# Side-chain swaps in a minibinder against cobyric acid synthase

The target was the GATase cobBQ-type domain of Clostridium tetani cobyric acid synthase: PIDIAVIKLPRISNFTDFDALKVEEDVSIRYITSKEDFGKPDLLIVPGSKNTIEDLLALRKCGLEEKIKEYSKTGTIIGICGGYQMLGKTLKDPYKVESEELETQGMGLLNVDTVFEKEKVTTRVKANSEDTEVYGYEIHMGICNYKEGAKPLFNIYDENGKKVNRNDGAINEKGNVMGTYIHGVFDGVEF

The starting binder had 63 residues: GRRRARFFGFDISAEDARELARSLRRLLRALREGSPDFEKAFRKLLATIIRIEQDAERERRRR

Computed backbone of the complex, before any changes:
């Protein structure tokens, strides 16, 4: 059976409704609330958060960050929105919109940096990932900067009807950890 | 009526749920086998999630 584990963030976005996968009898979904619950899942999801920096620090304090880093050596991880940001190298918050800290170290699993901005911006995007095309929304709580060794996931070619050429998301060199800002819902607090 | 599942807070069809599960199984198989196509399968799983979310949101707005 497939074991999917979701990190239970204190300020988790609405991720609890992944009942869709239960249509397959041999797929289970569970939440991880402590390092003792971690186990050896087949897929780990780091979901969105209403306060990325504070939830990252909470994971650090309770020992889950260390477990995630160890799991990343052999496991498969998807980070979405705030979860994607947590997987990066640094999170800079010059306007203190997420925290009292101006800079916080990320988990270091993806070669990207995040700089938070004052306002959340939502754009409708069209993007490619190799031979796959997606339409969705990119919610910007900041700017993602790619570092050496980063591999983008998507090339965004249309933003609100305008032609553009920029990237979103990242995957690590080993190919087992990825994250993205792109999702299919508009309201920006969901994930 | 047809059964519907929820995904990211949206109802999705059973067909879309099966497509999502199929994509996940393909990814996990590629990982287990050490396939060079693992990254491609990983990208396709995420793209499938996004497409299903977009289609569900589009359906909700039509109502």
């Amino acid at each position: 059976p497939i074991d999917i584990a979701v990190i239970k963030l204190p300020r988790i976005s609405n991720f609890t409704d992944f009942d869709a996968l239960k249509v397959e009898e041999d797929v289970s979904i569970r939440y991880i609330t402590s390092k003792e619950d971690f186990g050896k899942p087949d897929l780990l999801i780091v979901p969105g958060s209403k306060n990325t920096i504070e939830d990252l620090l909470a994971l650090r304090k309770c020992g889950l960050e260390e477990k995630i880093k160890e799991y990343s050596k052999t496991g498969t991880i998807i980070g979405i929105c705030g979860g994607y940001q947590m997987l990066g190298k640094t999170l800079k918050d010059p306007y203190k919109v997420e925290s009292e800290e101006l800079e916080t170290q990320g988990m270091g699993l993806l070669n990207v940096d995040t700089v938070f901005e004052k306002e959340k911006v939502t754009t409708r995007v069209k993007a490619n990932s190799e031979d796959t095309e997606v339409y969705g929304y990119e919610i910007h709580m900041g700017i993602c900067n790619y570092k050496e060794g980063a591999k983008p996931l998507f090339n965004i070619y249309d933003e609100n009807g305008k032609k553009v050429n920029r990237n979103d998301g990242a995957i690590n060199e080993k190919g087992n950890v990825m994250g993205t800002y792109i999702h299919g819902v508009f309201d920006g607090v969901e994930f | 009526g047809r059964r519907r599942a929820r995904f990211f807070g949206f109802d999705i069809s059973a067909e879309d749920a099966r497509e999502l599960a199929r994509s996940l199984r393909r990814l996990l198989r590629a990982l287990r086998e050490g396939s060079p196509d693992f990254e491609k399968a990983f990208r396709k799983l995420l793209a499938t999630i996004i497409r299903i979310e977009q289609d569900a949101e589009r359906e909700r707005r039509r109502r």

The site combined nonpolar strand residues, including target I2, I4, I78, F154 and M178, with charged neighbours such as target E24, D26, E130 and D131. The binder met it with an N-terminal loop and two helices. All structures and outcomes were computational predictions, and none was measured experimentally. In each round a script made one or more swaps in the best binder so far, called the template.

Round 1. For binding to the target, I12W was predicted to be beneficial. This loop isoleucine had rested against target A20, whereas tryptophan reached both target A20 and L21, suggesting that its broad ring covered this nonpolar helical patch better. The binder shifted on the target, and the variant became the template.

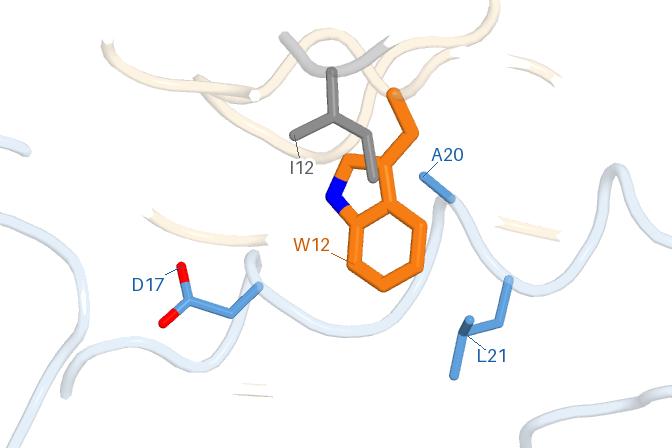
I12W near target D17, A20 and L21, with the old side chain gray, the new one orange and target residues blue. In every panel, a dashed line is a polar contact in that particular model; the text follows the consensus of the predictions, so the two can differ.

Round 2. With A17K, L20M, K40Y and F42W, predicted affinity fell far below the template's. Binder A17 had grazed the target, L20 had touched target L21, K40 had formed a salt bridge with target D131, and F42 had nestled among target T76, I78 and M178. The variant could not be placed reliably and was discarded. Crowding by tryptophan or loss of the charge pair may have contributed, but no swap could be singled out.

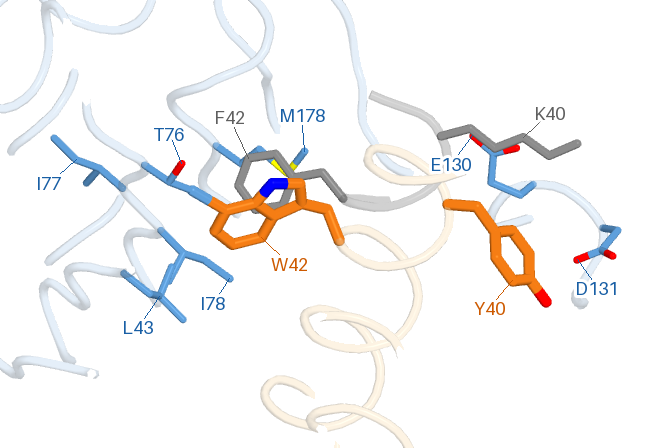
F42W and K40Y near target T76, I78, E130, D131 and M178.

Round 3. Computationally, the binder carrying K44D bound less favorably than the template. The second-helix lysine had lightly brushed target D131 and T132. Aspartate gained a hydrogen bond to target T132 but put a negative charge beside target D131, and the binder moved. Repulsion probably outweighed the new bond, and K44 stayed.

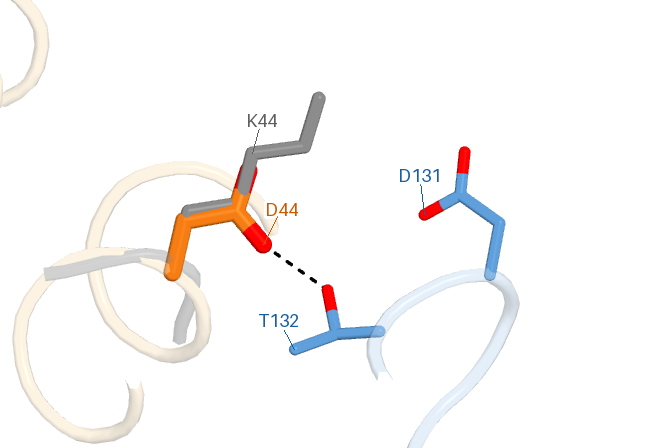
K44D beside target D131 and T132.

Round 4. On this prediction, A14E, F42M and I49V together made binding weaker. Binder E14, in the first helix, came near the like-charged target E24. In the second helix, M42 lost the ring's contacts with target I78, G175 and V177, while V49 gave up a faint contact with target I78. Repulsion and thinner packing were both plausible causes, and the swaps were dropped.

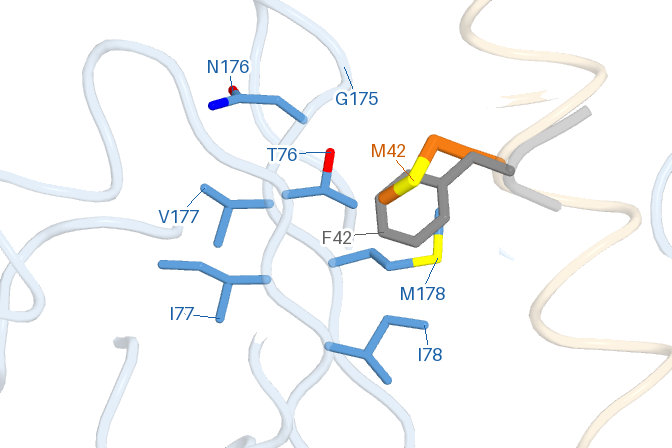
F42M among target T76, I78, N176, V177 and M178.

Round 5. The mutant with R6P, L31R and E57D was classified as affinity-enhancing in the prediction. In the first helix, L31 had only skimmed the surface. Arginine there hydrogen-bonded to target T76 and the backbone of target T74, and lay against target G75, so a long hydrogen-bond donor seemed to suit this polar edge. Binder P6 grazed target D17, and D57 preserved the contact with target V185. All three swaps entered the template.

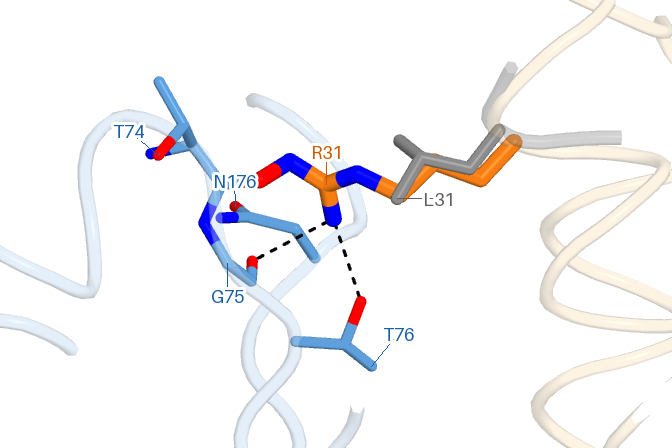
L31R beside target T74, G75, T76 and N176.

Round 6. For modelled binding, E53Q was inconsequential. The second-helix glutamine lost a hydrogen bond to target T16 and contact with target V185, but still bonded to the backbone of target G184. That bond apparently needed no negative charge. The template was unchanged.

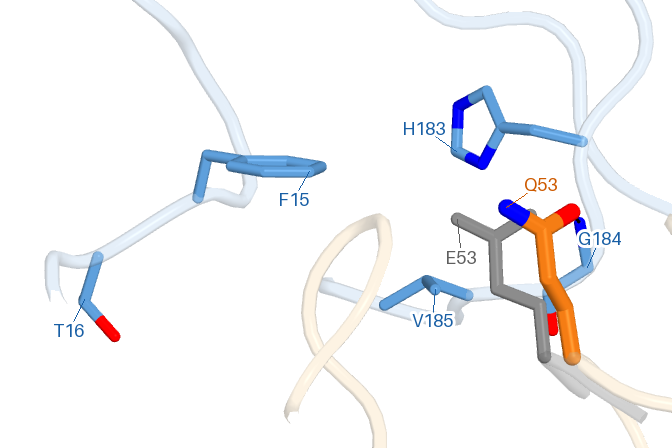
E53Q near target T16, G184 and V185.

Round 7. With A5V, A14E and A47V, predicted affinity stayed near the template's. Binder A5 had hardly met the target, but V5 lay against target V6, T16, F18 and Y31, with backbone hydrogen bonds to target N14 through T16. Binder E14 reached target V23, and V47 settled against target T132, V134 and F154. Losses in the first helix, including R18's salt bridge with target E24, may have cancelled these gains. None of the swaps was kept.

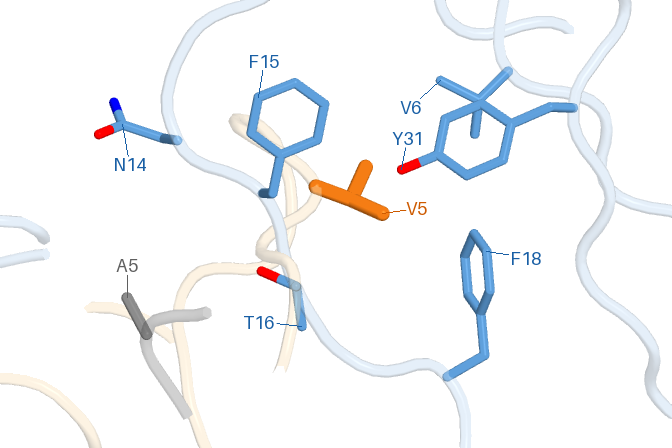
A5V near target V6, N14, F15, T16, F18 and Y31, with the old binder overlaid on the new pose.

Round 8. Computationally, the binder carrying R4D bound comparably to the template. The loop arginine had no lasting partner, and aspartate only brushed target F186, suggesting that this side chain mattered little despite rearranged contacts elsewhere. R4 remained.

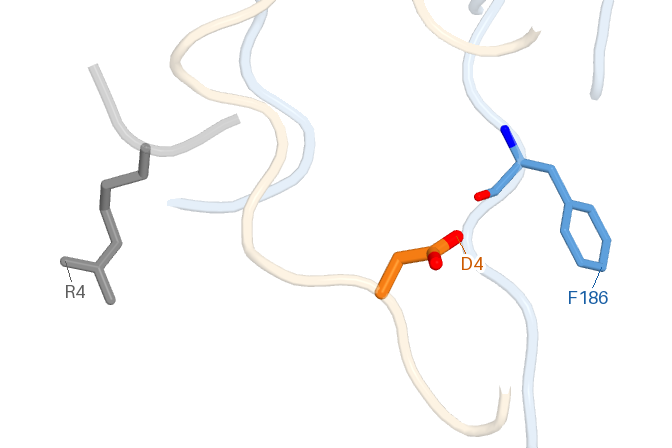
R4D near target F186, with the old binder overlaid on the new pose.

Round 9. On this prediction, P6R, E53Q and D57E made binding slightly weaker. Binder R6 gained a hydrogen bond to target T16, but position 53 lost its bonds to target T16 and G184, and position 57 left target V185. A looser hold by the second helix may have outweighed the loop's gain. The template stood.

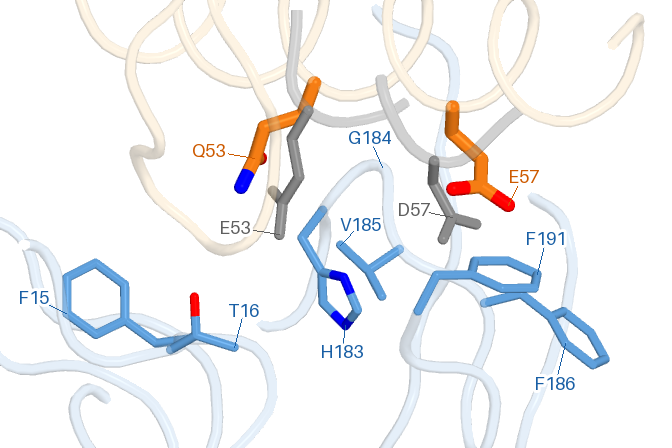
E53Q and D57E near target T16, H183, G184 and V185.

Round 10. The R31L mutant was computed to be affinity-reducing. Leucine's side chain could not supply the hydrogen bonds to target T74 and T76, and it only skimmed target D42 and T76. This lone reversal supported a role for arginine in the gain of round 5, and R31 was retained.

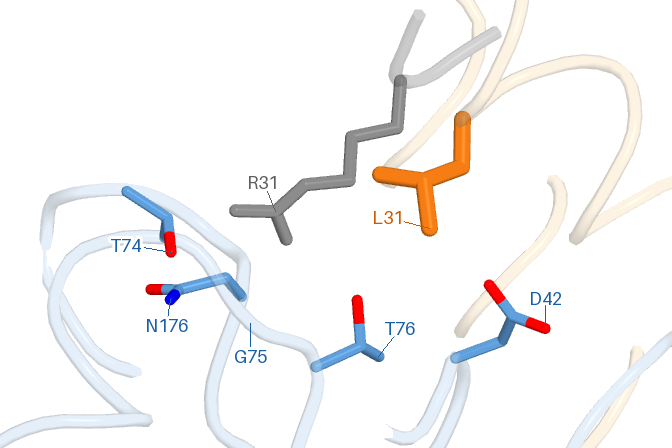
R31L near target D42, T74, G75 and T76.

Round 11. For binding to the target, I50H was predicted to be very harmful. The second-helix isoleucine had sat among target V134, F154, I182 and H183. No reliable placement emerged with histidine, whose polar, flat ring probably fitted this largely nonpolar patch poorly. The swap was rejected.

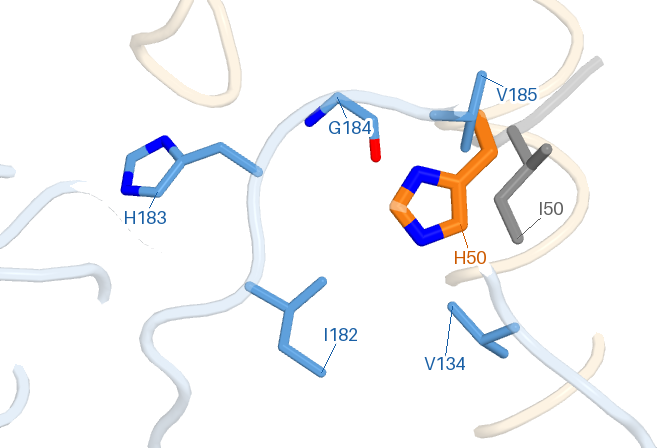
I50H near target V134, I182 and H183, with the old binder overlaid on the new pose.

Round 12. With F8M, R18Q, E53Q and Q54R, predicted affinity improved slightly over the template. Binder R54 kept the contact with target G184 and added target Y135, an aromatic residue against which arginine can lie well. Binder Q53 held the backbone bond to target G184, M8 grazed target D17, and Q18 surrendered the salt bridge with target E24. The tyrosine contact may have helped, though its effect was not isolated. All four swaps joined the template.

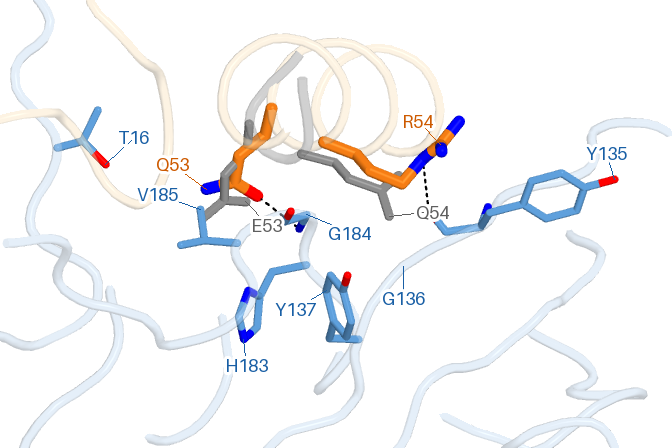
E53Q and Q54R near target T16, Y135, G184 and V185.

Round 13. Computationally, the binder carrying A5V, A14E, F42M and A47V bound about as well as the template. Binder M42 lost target I78 and V177, while position 47 exchanged target T132 for the nonpolar target F154. As the binder moved, V5 met target V23 and I29, and E14 found no partner. Gains and losses seemed to balance, and the template was kept.

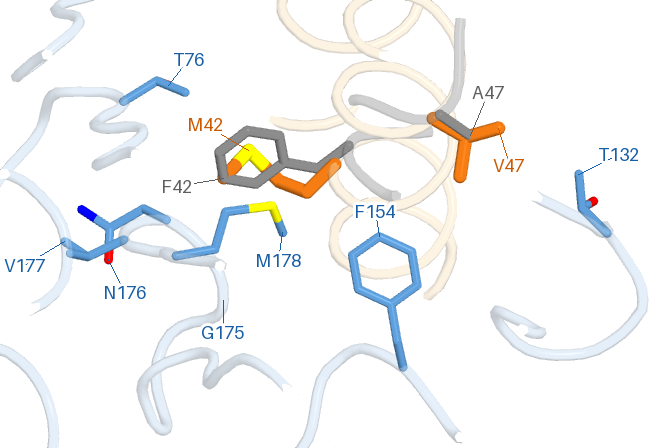
F42M and A47V near target T76, T132, F154 and M178.

Round 14. On this prediction, F42M alone made binding weaker. Methionine still touched target T76, N176 and M178 but no longer target I78 or V177, and the displaced binder lost first-helix contacts. The flexible chain probably filled this space less well than the ring, and F42 stayed.

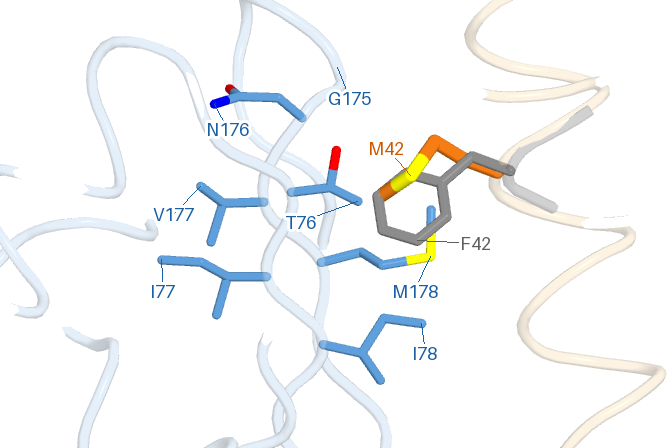
F42M beside target T76, I78, V177 and M178.

Round 15. The mutant with A5V, D11E and F42M was classified as affinity-reducing in the prediction. Binder V5 made only glancing contacts, and position 11 remained unengaged. M42 again lost target I78 and V177, while W12 left target A20 and L21 as the binder shifted. The swaps were discarded. Among the M42 variants, only the one with A47V had held level, hinting at compensation without proving it.

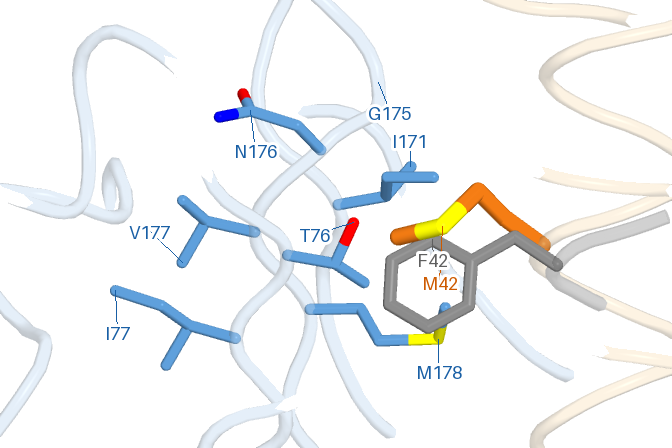
F42M near target T76, G175, N176 and M178.

The best design overall was the template from round 12: GRRRAPFMGFDWSAEDAQELARSLRRLLRARREGSPDFEKAFRKLLATIIRIQRDADRERRRR

It carried R6P, F8M, I12W, R18Q, L31R, E53Q, Q54R and E57D. Its predicted binding was far better than that of the starting binder, and its interface was modelled with moderate confidence.

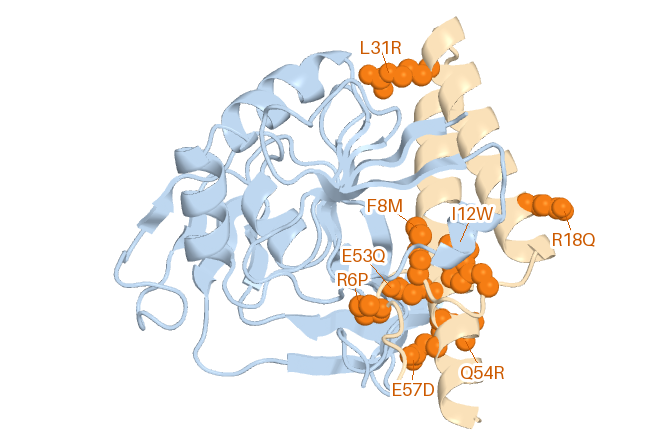
The final complex, with the target pale blue, the binder pale orange and side chains that differ from the start as orange spheres.

The predictions favored a nonpolar core on the binder's second helix, with phenylalanine at 42 against target I78 and M178 and isoleucine at 50 against target F154 and I182. Binder leucines 24, 28 and 46 extended this core, and R25 and R43 formed flanking salt bridges, although none of these was varied. Around the core, the predictions preferred tryptophan at 12 over target A20 and L21, and arginine at 31 to bond with target T74 and T76. Either glutamate or glutamine served at 53 beside target G184, while arginine at 54 beside target Y135 was a more tentative preference. They argued against histidine at 50, methionine alone at 42, leucine at 31, and a negative charge at 44 next to target D131. Extra contacts from the binder's first few residues brought no dependable gain in predicted binding.